The target is an Lrp/AsnC family transcriptional regulator from the Terrabacteria group.

Target sequence: MIQLDETDQAILLELQKDCRQTYADIAHKVGLSAATVHARVKNLERRSIIQGYSARVNAAALGLSTLAFIQVRLENNSNCMLVAPNFIQFPEVEECHSIAGDVDVMLKVRTPNPHALEMLLYRVKQVPGVVRTNTLVTLSTAFEHQPLEPTQNA

Starting nanobody, numbered sequentially along the chain: EVQLLESGGGEVQPGGSLRLSCAASGFTISKYIMSWYRQAPGKQREWVSIITPAGRIGYAESVKGRFTISRDNAKNTLYLQMSSLRAEDTAVYYCARKDIDTDDSGKITLYTYWGQGTLVTVKP

Predicted starting complex, target first:
Amino acid sequence: MIQLDETDQAILLELQKDCRQTYADIAHKVGLSAATVHARVKNLERRSIIQGYSARVNAAALGLSTLAFIQVRLENNSNCMLVAPNFIQFPEVEECHSIAGDVDVMLKVRTPNPHALEMLLYRVKQVPGVVRTNTLVTLSTAFEHQPLEPTQNA
Amino acid sequence: EVQLLESGGGEVQPGGSLRLSCAASGFTISKYIMSWYRQAPGKQREWVSIITPAGRIGYAESVKGRFTISRDNAKNTLYLQMSSLRAEDTAVYYCARKDIDTDDSGKITLYTYWGQGTLVTVKP
């Protein structure tokens, strides 16, 4: 059972806002010593509550201006747990989710342009077990990657 | 002569940790999609984790936050670090190399090389 006290939750919130701030900066904001923050962060890393650190990159600056969501329906006899992981082979696929409902998998994808998206769709449809796809091309993104706030009694 | 040899399984108490190893021979693991699967008694084999040559990593929801896949290219070895183990993690764990082949018509064929498995038992 994983339990987080209010101190851990406050540290996690600060790290999600800016993981490059110093432990002294975080300590000042949460009312602790830097040594205590350091120990807490190491503990959260050991418990895999902090799963890593990475930069966020502007996709348009990388030439990846098309964002879309591809809904995938699999054959009724397909094992979704065996098929869905194979979408990792496509570098355009940023996220792959099993979903409940009329379709089985949701892919978040980024491509340079709509033609590249069309080419990706041809490849996705060739994966064994895929019956049909439905693609939702985004027009704009209001926000992404907002910090995760703990629920009360989390 | 692709060979995958798992080791590191055993009995552990709930909340404990184990590190599984998969020694690969006959190929360079960093050039292939590598994966861990598991099969509990009486159940179908299920995906646990996957790593691509480019270093993209995925986890099944049931193990996310508790298991970590990695590889050591110098030792040609795939690892699964398992922590916070639960009774439902009891299974035979298999190392797998996943091959993806595209024929001349553009059809994708998926093939998997399996190891023999290593048993993990989490005692109640």

Every structure described here, and every gain, loss or unchanged result, is a computational estimate rather than a measurement.

The first variant carries Ile108Leu in the binder's CDR3 loop, and its predicted binding is weaker. Ile108 rests against the target's Gln126 and Pro128, where a helix gives way to a loop. With leucine, the binder cannot be placed reliably on the target. The two side chains are equal in size but branch at different atoms, which suggests that shape matters here. Isoleucine stays.

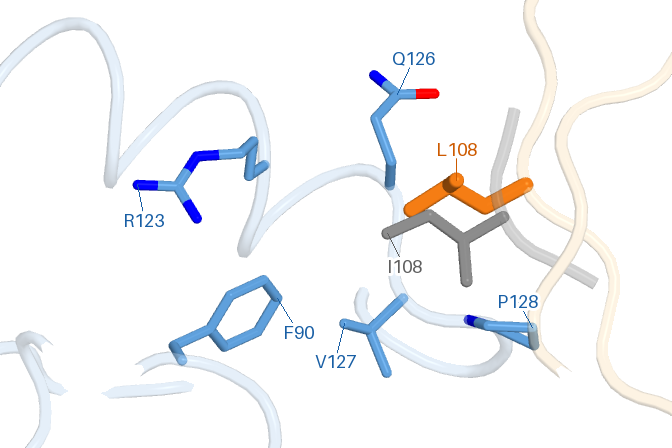
Ile108Leu is shown near target Gln126 and Pro128, with the old side chain in gray, the new one in orange and target residues in blue. In every panel, a dashed line is a polar contact in that particular model; the text counts only contacts that most of the models share.

Leu110Val, also in CDR3, is predicted to be tolerated, with little change either way. Leucine touches both Asn86 and Pro128 of the target, whereas the shorter valine reaches only Pro128. A nonpolar contact with the proline ring may be enough to sustain the interaction, but the edit offers no advantage and is not kept.

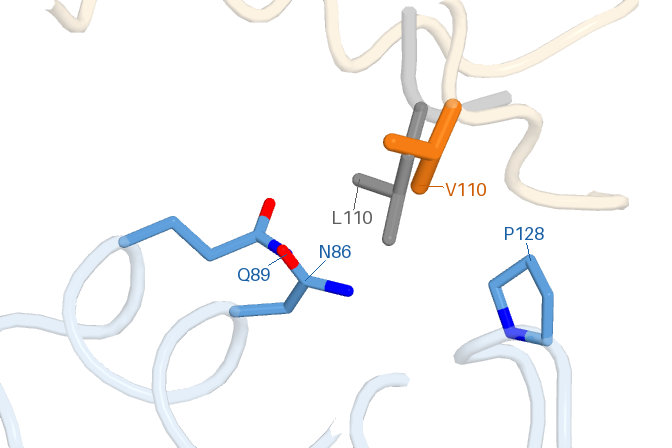
Leu110Val is shown with target Asn86, Gln89 and Pro128.

In CDR2, Arg56Ala brings a large predicted loss. The arginine forms hydrogen bonds to the target backbone at Ile88, Phe90 and Val93, and lies against Ile88 and Pro91. Backbone carbonyls at the end of a helix and in loops are often free to accept hydrogen bonds, which suits arginine well. Alanine's methyl group can donate none, a likely reason why the variant has no dependable binding pose.

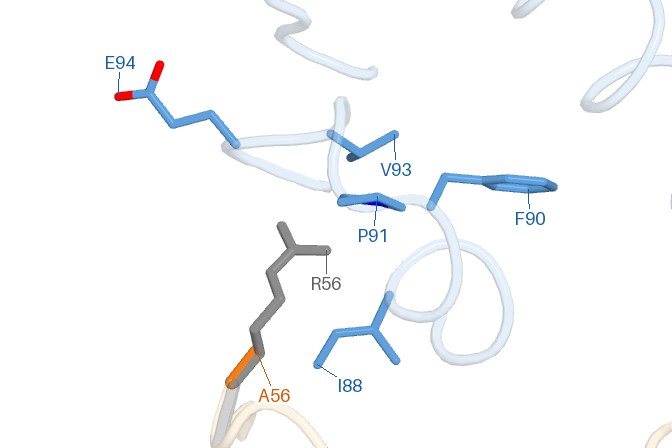
Arg56Ala, laid onto the earlier design's pose, is shown with target Ile88, Phe90, Pro91 and Val93.

With Leu110Ile, the modelled interaction gets stronger. Isoleucine meets the same target residues as leucine, Asn86 and Pro128, so the contacts alone do not explain the gain. One reading is that branching near the backbone restricts the side chain in a useful way, while the extra carbon relative to valine preserves its reach to Asn86. This variant becomes the best design so far.

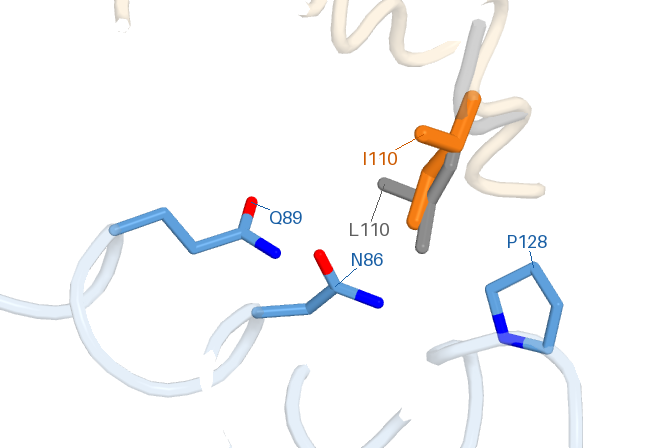
Leu110Ile is shown with target Asn86, Gln89 and Pro128.

Arg56Phe, made on this new background, is predicted to be severely damaging. Phenylalanine offers bulk that alanine lacks, but its ring cannot replace arginine's hydrogen bonds to the target backbone, and no well-defined complex emerges. Filling the space is apparently not enough.

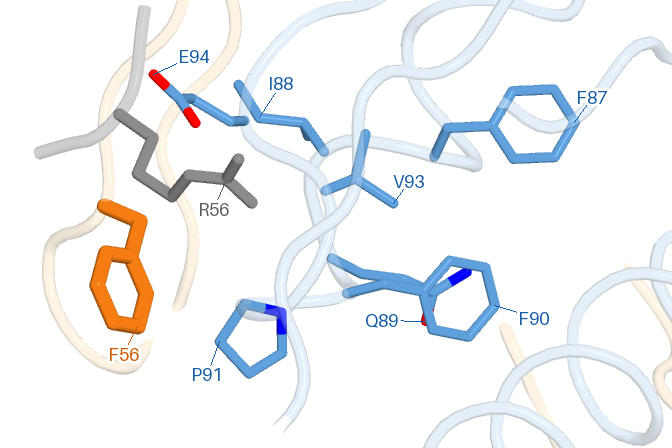
Arg56Phe is shown with target Ile88, Phe90, Pro91 and Val93.

The CDR3 edit Lys107Ser gives a far poorer predicted binder. Lys107 only grazes the target's Gln126, yet with serine the position of the binder becomes uncertain. So slight a contact does not account for so large an effect, and the lysine may instead help to maintain the loop's conformation.

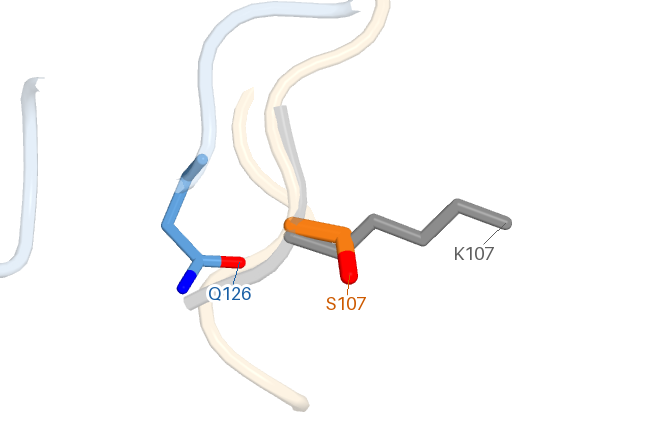
Lys107Ser is shown beside target Gln126.

After Thr52Tyr in CDR2, predicted binding is much weaker. The compact threonine sits against Ile88 on a target helix, while the tyrosine variant settles into no reliable arrangement. A large aromatic ring probably cannot fit where the two surfaces already meet, and threonine is retained.

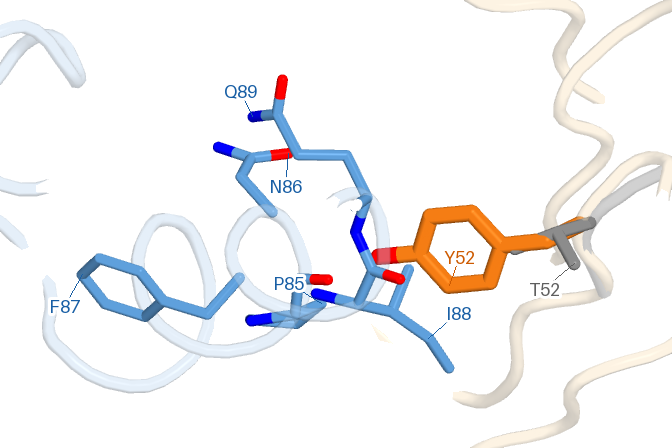
Thr52Tyr, superimposed on the earlier design's pose, is shown with target Pro85, Ile88 and Gln89.

Arg56Val weakens the modelled interaction sharply. Valine is short and nonpolar, with no means of hydrogen bonding through its side chain to the target backbone at Ile88, Phe90 and Val93. As with alanine and phenylalanine, the bound pose is unresolved, which points to a need for arginine's long, polar side chain.

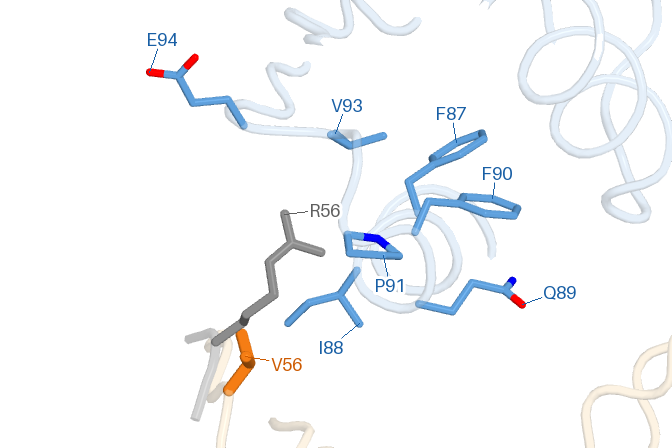
Arg56Val is shown with target Ile88, Phe90, Pro91 and Val93.

Gly58Ala, further along CDR2, results in a predicted loss. Both glycine and alanine make only glancing contact with the target's Ile88, so the contacts offer no clear explanation. The added methyl group might crowd its neighbours or disfavor a backbone conformation open to glycine. The edit is dropped.

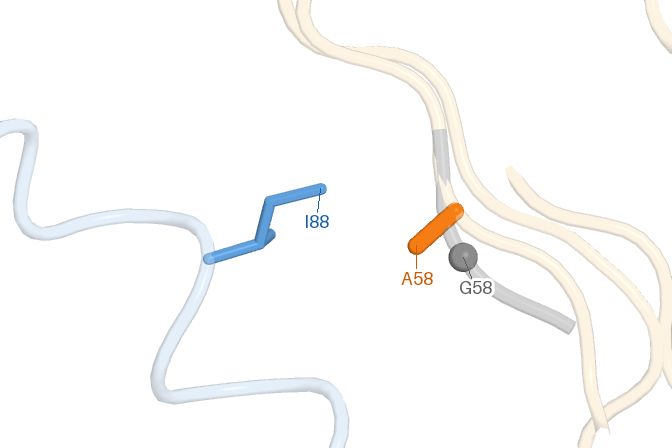
Gly58Ala is shown beside target Ile88.

The variant with Ile110Ser is a much poorer predicted binder than the best design so far. Isoleucine spans the target's Asn86 and Pro128, and with serine no trustworthy pose is found. Serine is both small and polar, so it presumably fails to cover the proline ring as valine, leucine and isoleucine can.

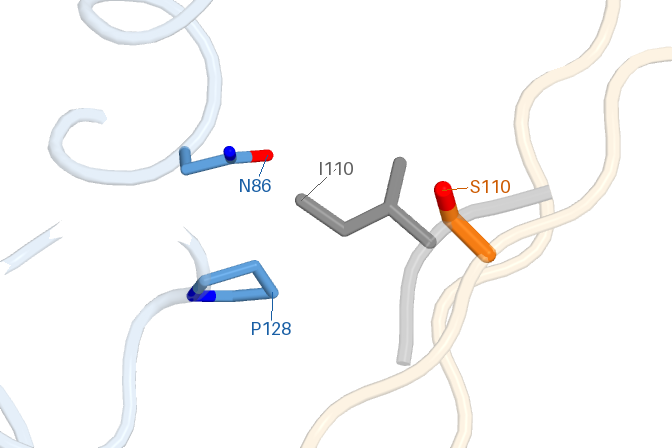
Ile110Ser is shown with target Asn86 and Pro128.

Thr112Asn, toward the end of CDR3, is predicted to be advantageous. Neither residue keeps a steady contact with the target, but elsewhere the binder's Ile33, in CDR1, now presses against target Gln89. The benefit therefore seems indirect, perhaps arising from a small adjustment in how the loops sit. Thr112Asn is carried forward alongside Leu110Ile.

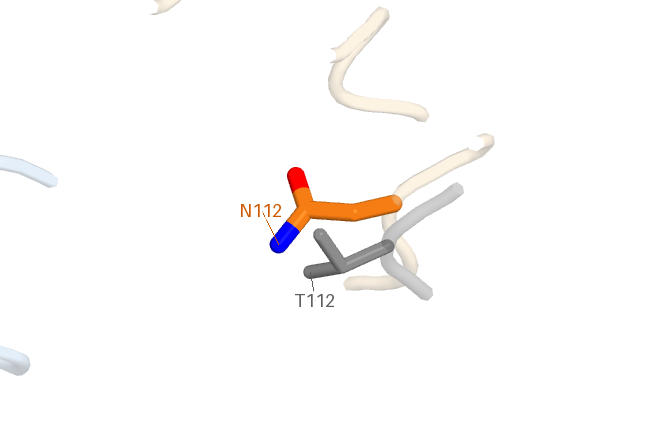
Thr112Asn is shown with no target residue close enough to be drawn.

Adding Ile29Phe in CDR1 yields a predicted gain. Position 29 has no lasting contact with the target before or after the edit, so the cause is not visible at the interface. Phenylalanine is common at this position in antibody variable domains, where it tucks beneath CDR1, and it may support the loop here too. The best design so far now contains Ile29Phe, Leu110Ile and Thr112Asn.

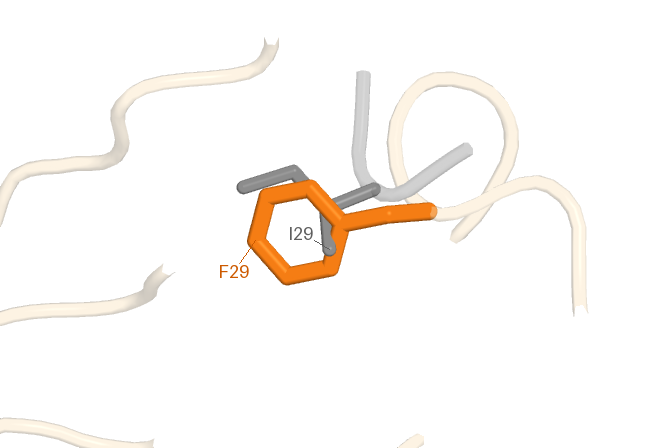
Ile29Phe is shown with no target residue near enough to appear.

Thr52Tyr is tried on this updated design and causes a large predicted loss. Replacing the threonine that rests on target Ile88 again leaves the binder without a clear placement. The edits in CDR1 and CDR3 apparently do nothing to make room for the ring.

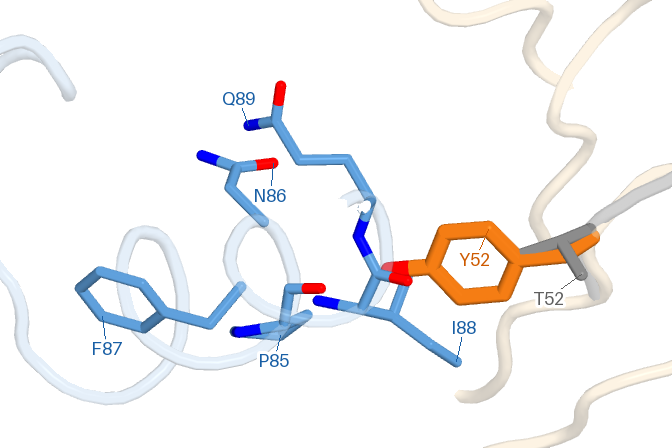
Thr52Tyr, laid onto the earlier design's pose, is shown with target Pro85, Ile88 and Gln89.

With Lys98Leu in CDR3, the modelled interaction gets far weaker. In the best design so far, Lys98 forms a hydrogen bond to Asn86 on a target helix. Leucine merely brushes that residue, and the binder's framework Tyr37 also loses its contact with target Leu82. The hydrogen bond may thus help to seat a wider part of the interface.

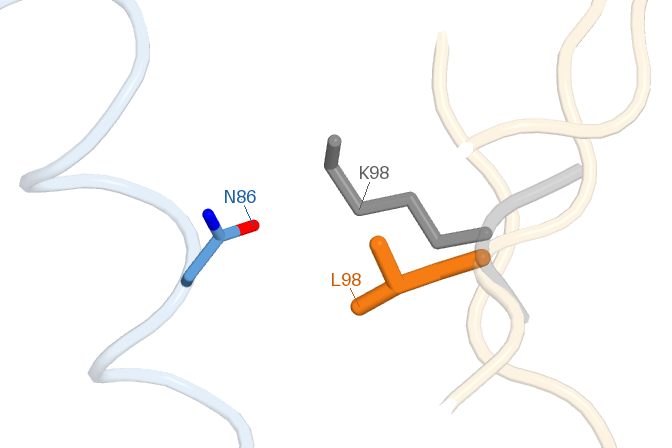
Lys98Leu is shown beside target Asn86.

Lys98Thr is predicted to be strongly damaging as well. Threonine makes no persistent contact with the target, and the binder's Ile33 comes away from target Gln89. Although its hydroxyl can form hydrogen bonds, threonine is probably too short to reach target Asn86. Together, the two edits suggest that this position needs both length and a polar tip, and lysine remains.

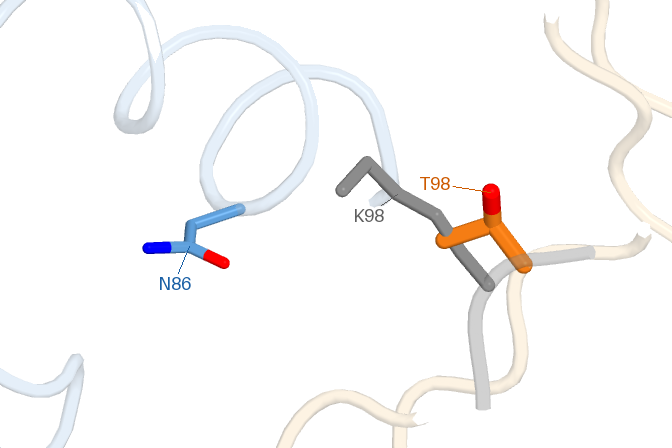
Lys98Thr is shown beside target Asn86.

Ile108Tyr leaves predicted binding about the same. Where isoleucine touches the target's Gln126 and Pro128, tyrosine lies against Phe90, Arg123, Gln126 and Val127, and its backbone forms a hydrogen bond with that of Gln126. The binder's Lys107 also settles against Gln126. These additions may be offset by the lost Pro128 contact or by the cost of accommodating the ring. A broader contact surface need not be a better one, and the edit is not adopted.

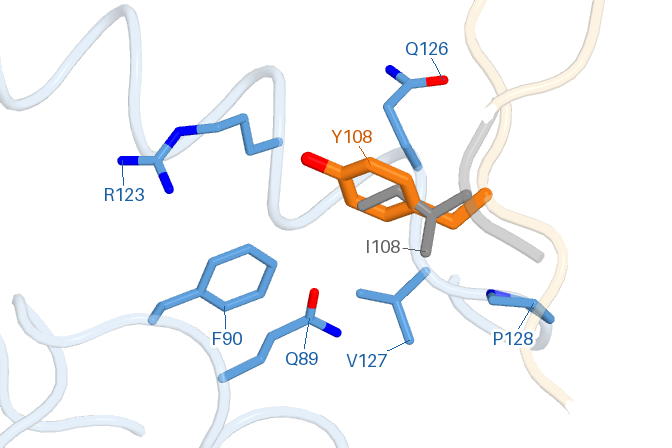
Ile108Tyr is shown with target Phe90, Arg123, Gln126, Val127 and Pro128.

For Ile110Gln, predicted binding is much weaker. Glutamine still touches the target's Asn86 but no longer covers Pro128. Further away, the binder's Tyr37 and Ile50 lose their contacts with target Leu82 and Pro85, respectively. The comparison with valine is instructive: valine keeps only Pro128 and is tolerated in place of leucine, whereas glutamine keeps only Asn86 and fares badly. Nonpolar contact with the proline appears to be the more important role of this position.

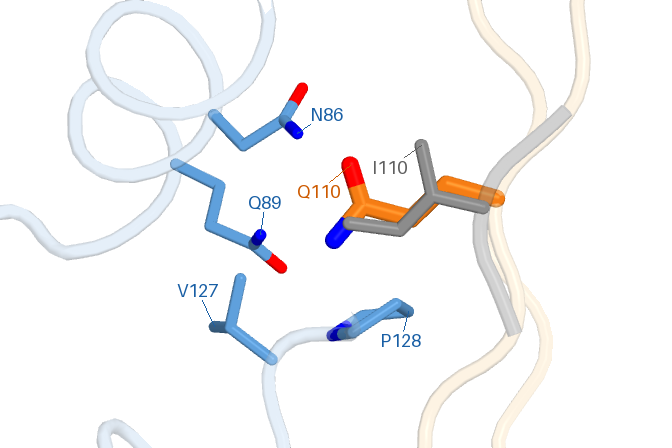
Ile110Gln is shown with target Asn86, Gln89, Val127 and Pro128.

Arg56Val, repeated on the best design so far, gives a far poorer predicted binder. Without arginine's hydrogen bonds to the target backbone, the complex once more has no dependable geometry. The gains made elsewhere do not appear to lessen the reliance on this residue.

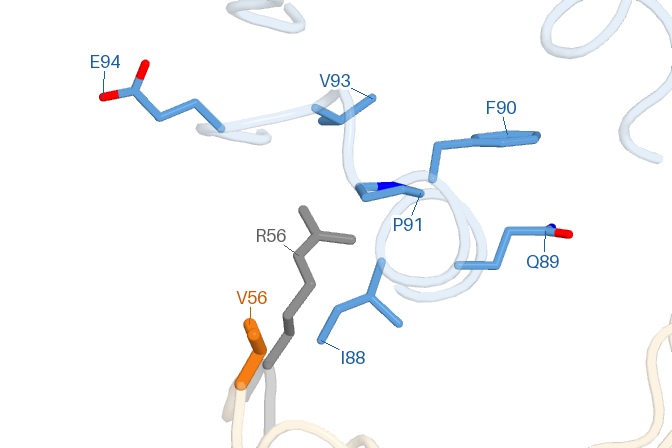
Arg56Val is shown with target Ile88, Phe90, Pro91 and Val93.

The best design overall combines Ile29Phe, Leu110Ile and Thr112Asn. Its predicted binding is much stronger than that of the starting nanobody, and its interface is modelled with confidence.

Final sequence: EVQLLESGGGEVQPGGSLRLSCAASGFTFSKYIMSWYRQAPGKQREWVSIITPAGRIGYAESVKGRFTISRDNAKNTLYLQMSSLRAEDTAVYYCARKDIDTDDSGKITIYNYWGQGTLVTVKP

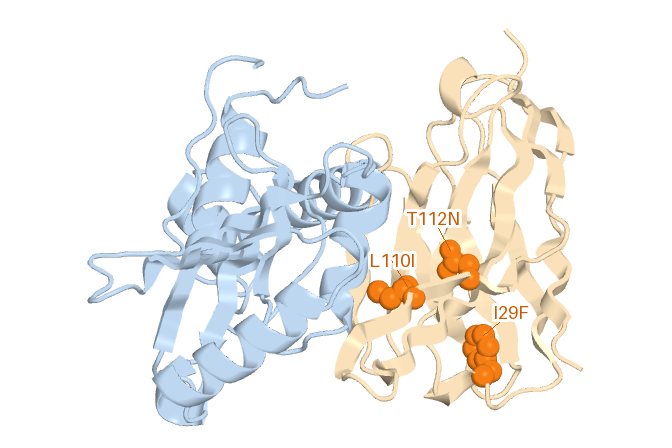
The final complex is shown with the target in pale blue, the binder in pale orange and the side chains changed by Ile29Phe, Leu110Ile and Thr112Asn as orange spheres.

Against this target, the predictions favor long hydrogen bond donors combined with closely fitting nonpolar side chains. The binder's Arg56 engages the target backbone at Ile88, Phe90 and Val93, and its Lys98 reaches target Asn86. Binder position 110 calls for an aliphatic side chain against target Pro128, with isoleucine the best of those tried, while position 108 accepts isoleucine or tyrosine. Near target Ile88, the small binder residues Thr52 and Gly58 are preferred. The binder's Ile33, Tyr37, Trp47, Ile50 and Ile100 cover the helical surface from target Leu82 to Gln89, and its Gly65 backbone bonds to target Ser48, although no variant tests these positions. Away from direct contact, Phe29 and Asn112 are favored in the binder.

The predictions argue against short or nonpolar replacements at binder positions 56 and 98, polar side chains at 110, added bulk at 52 or 58, and leucine at 108. They also favor keeping Lys107 over serine, despite how lightly it touches the target.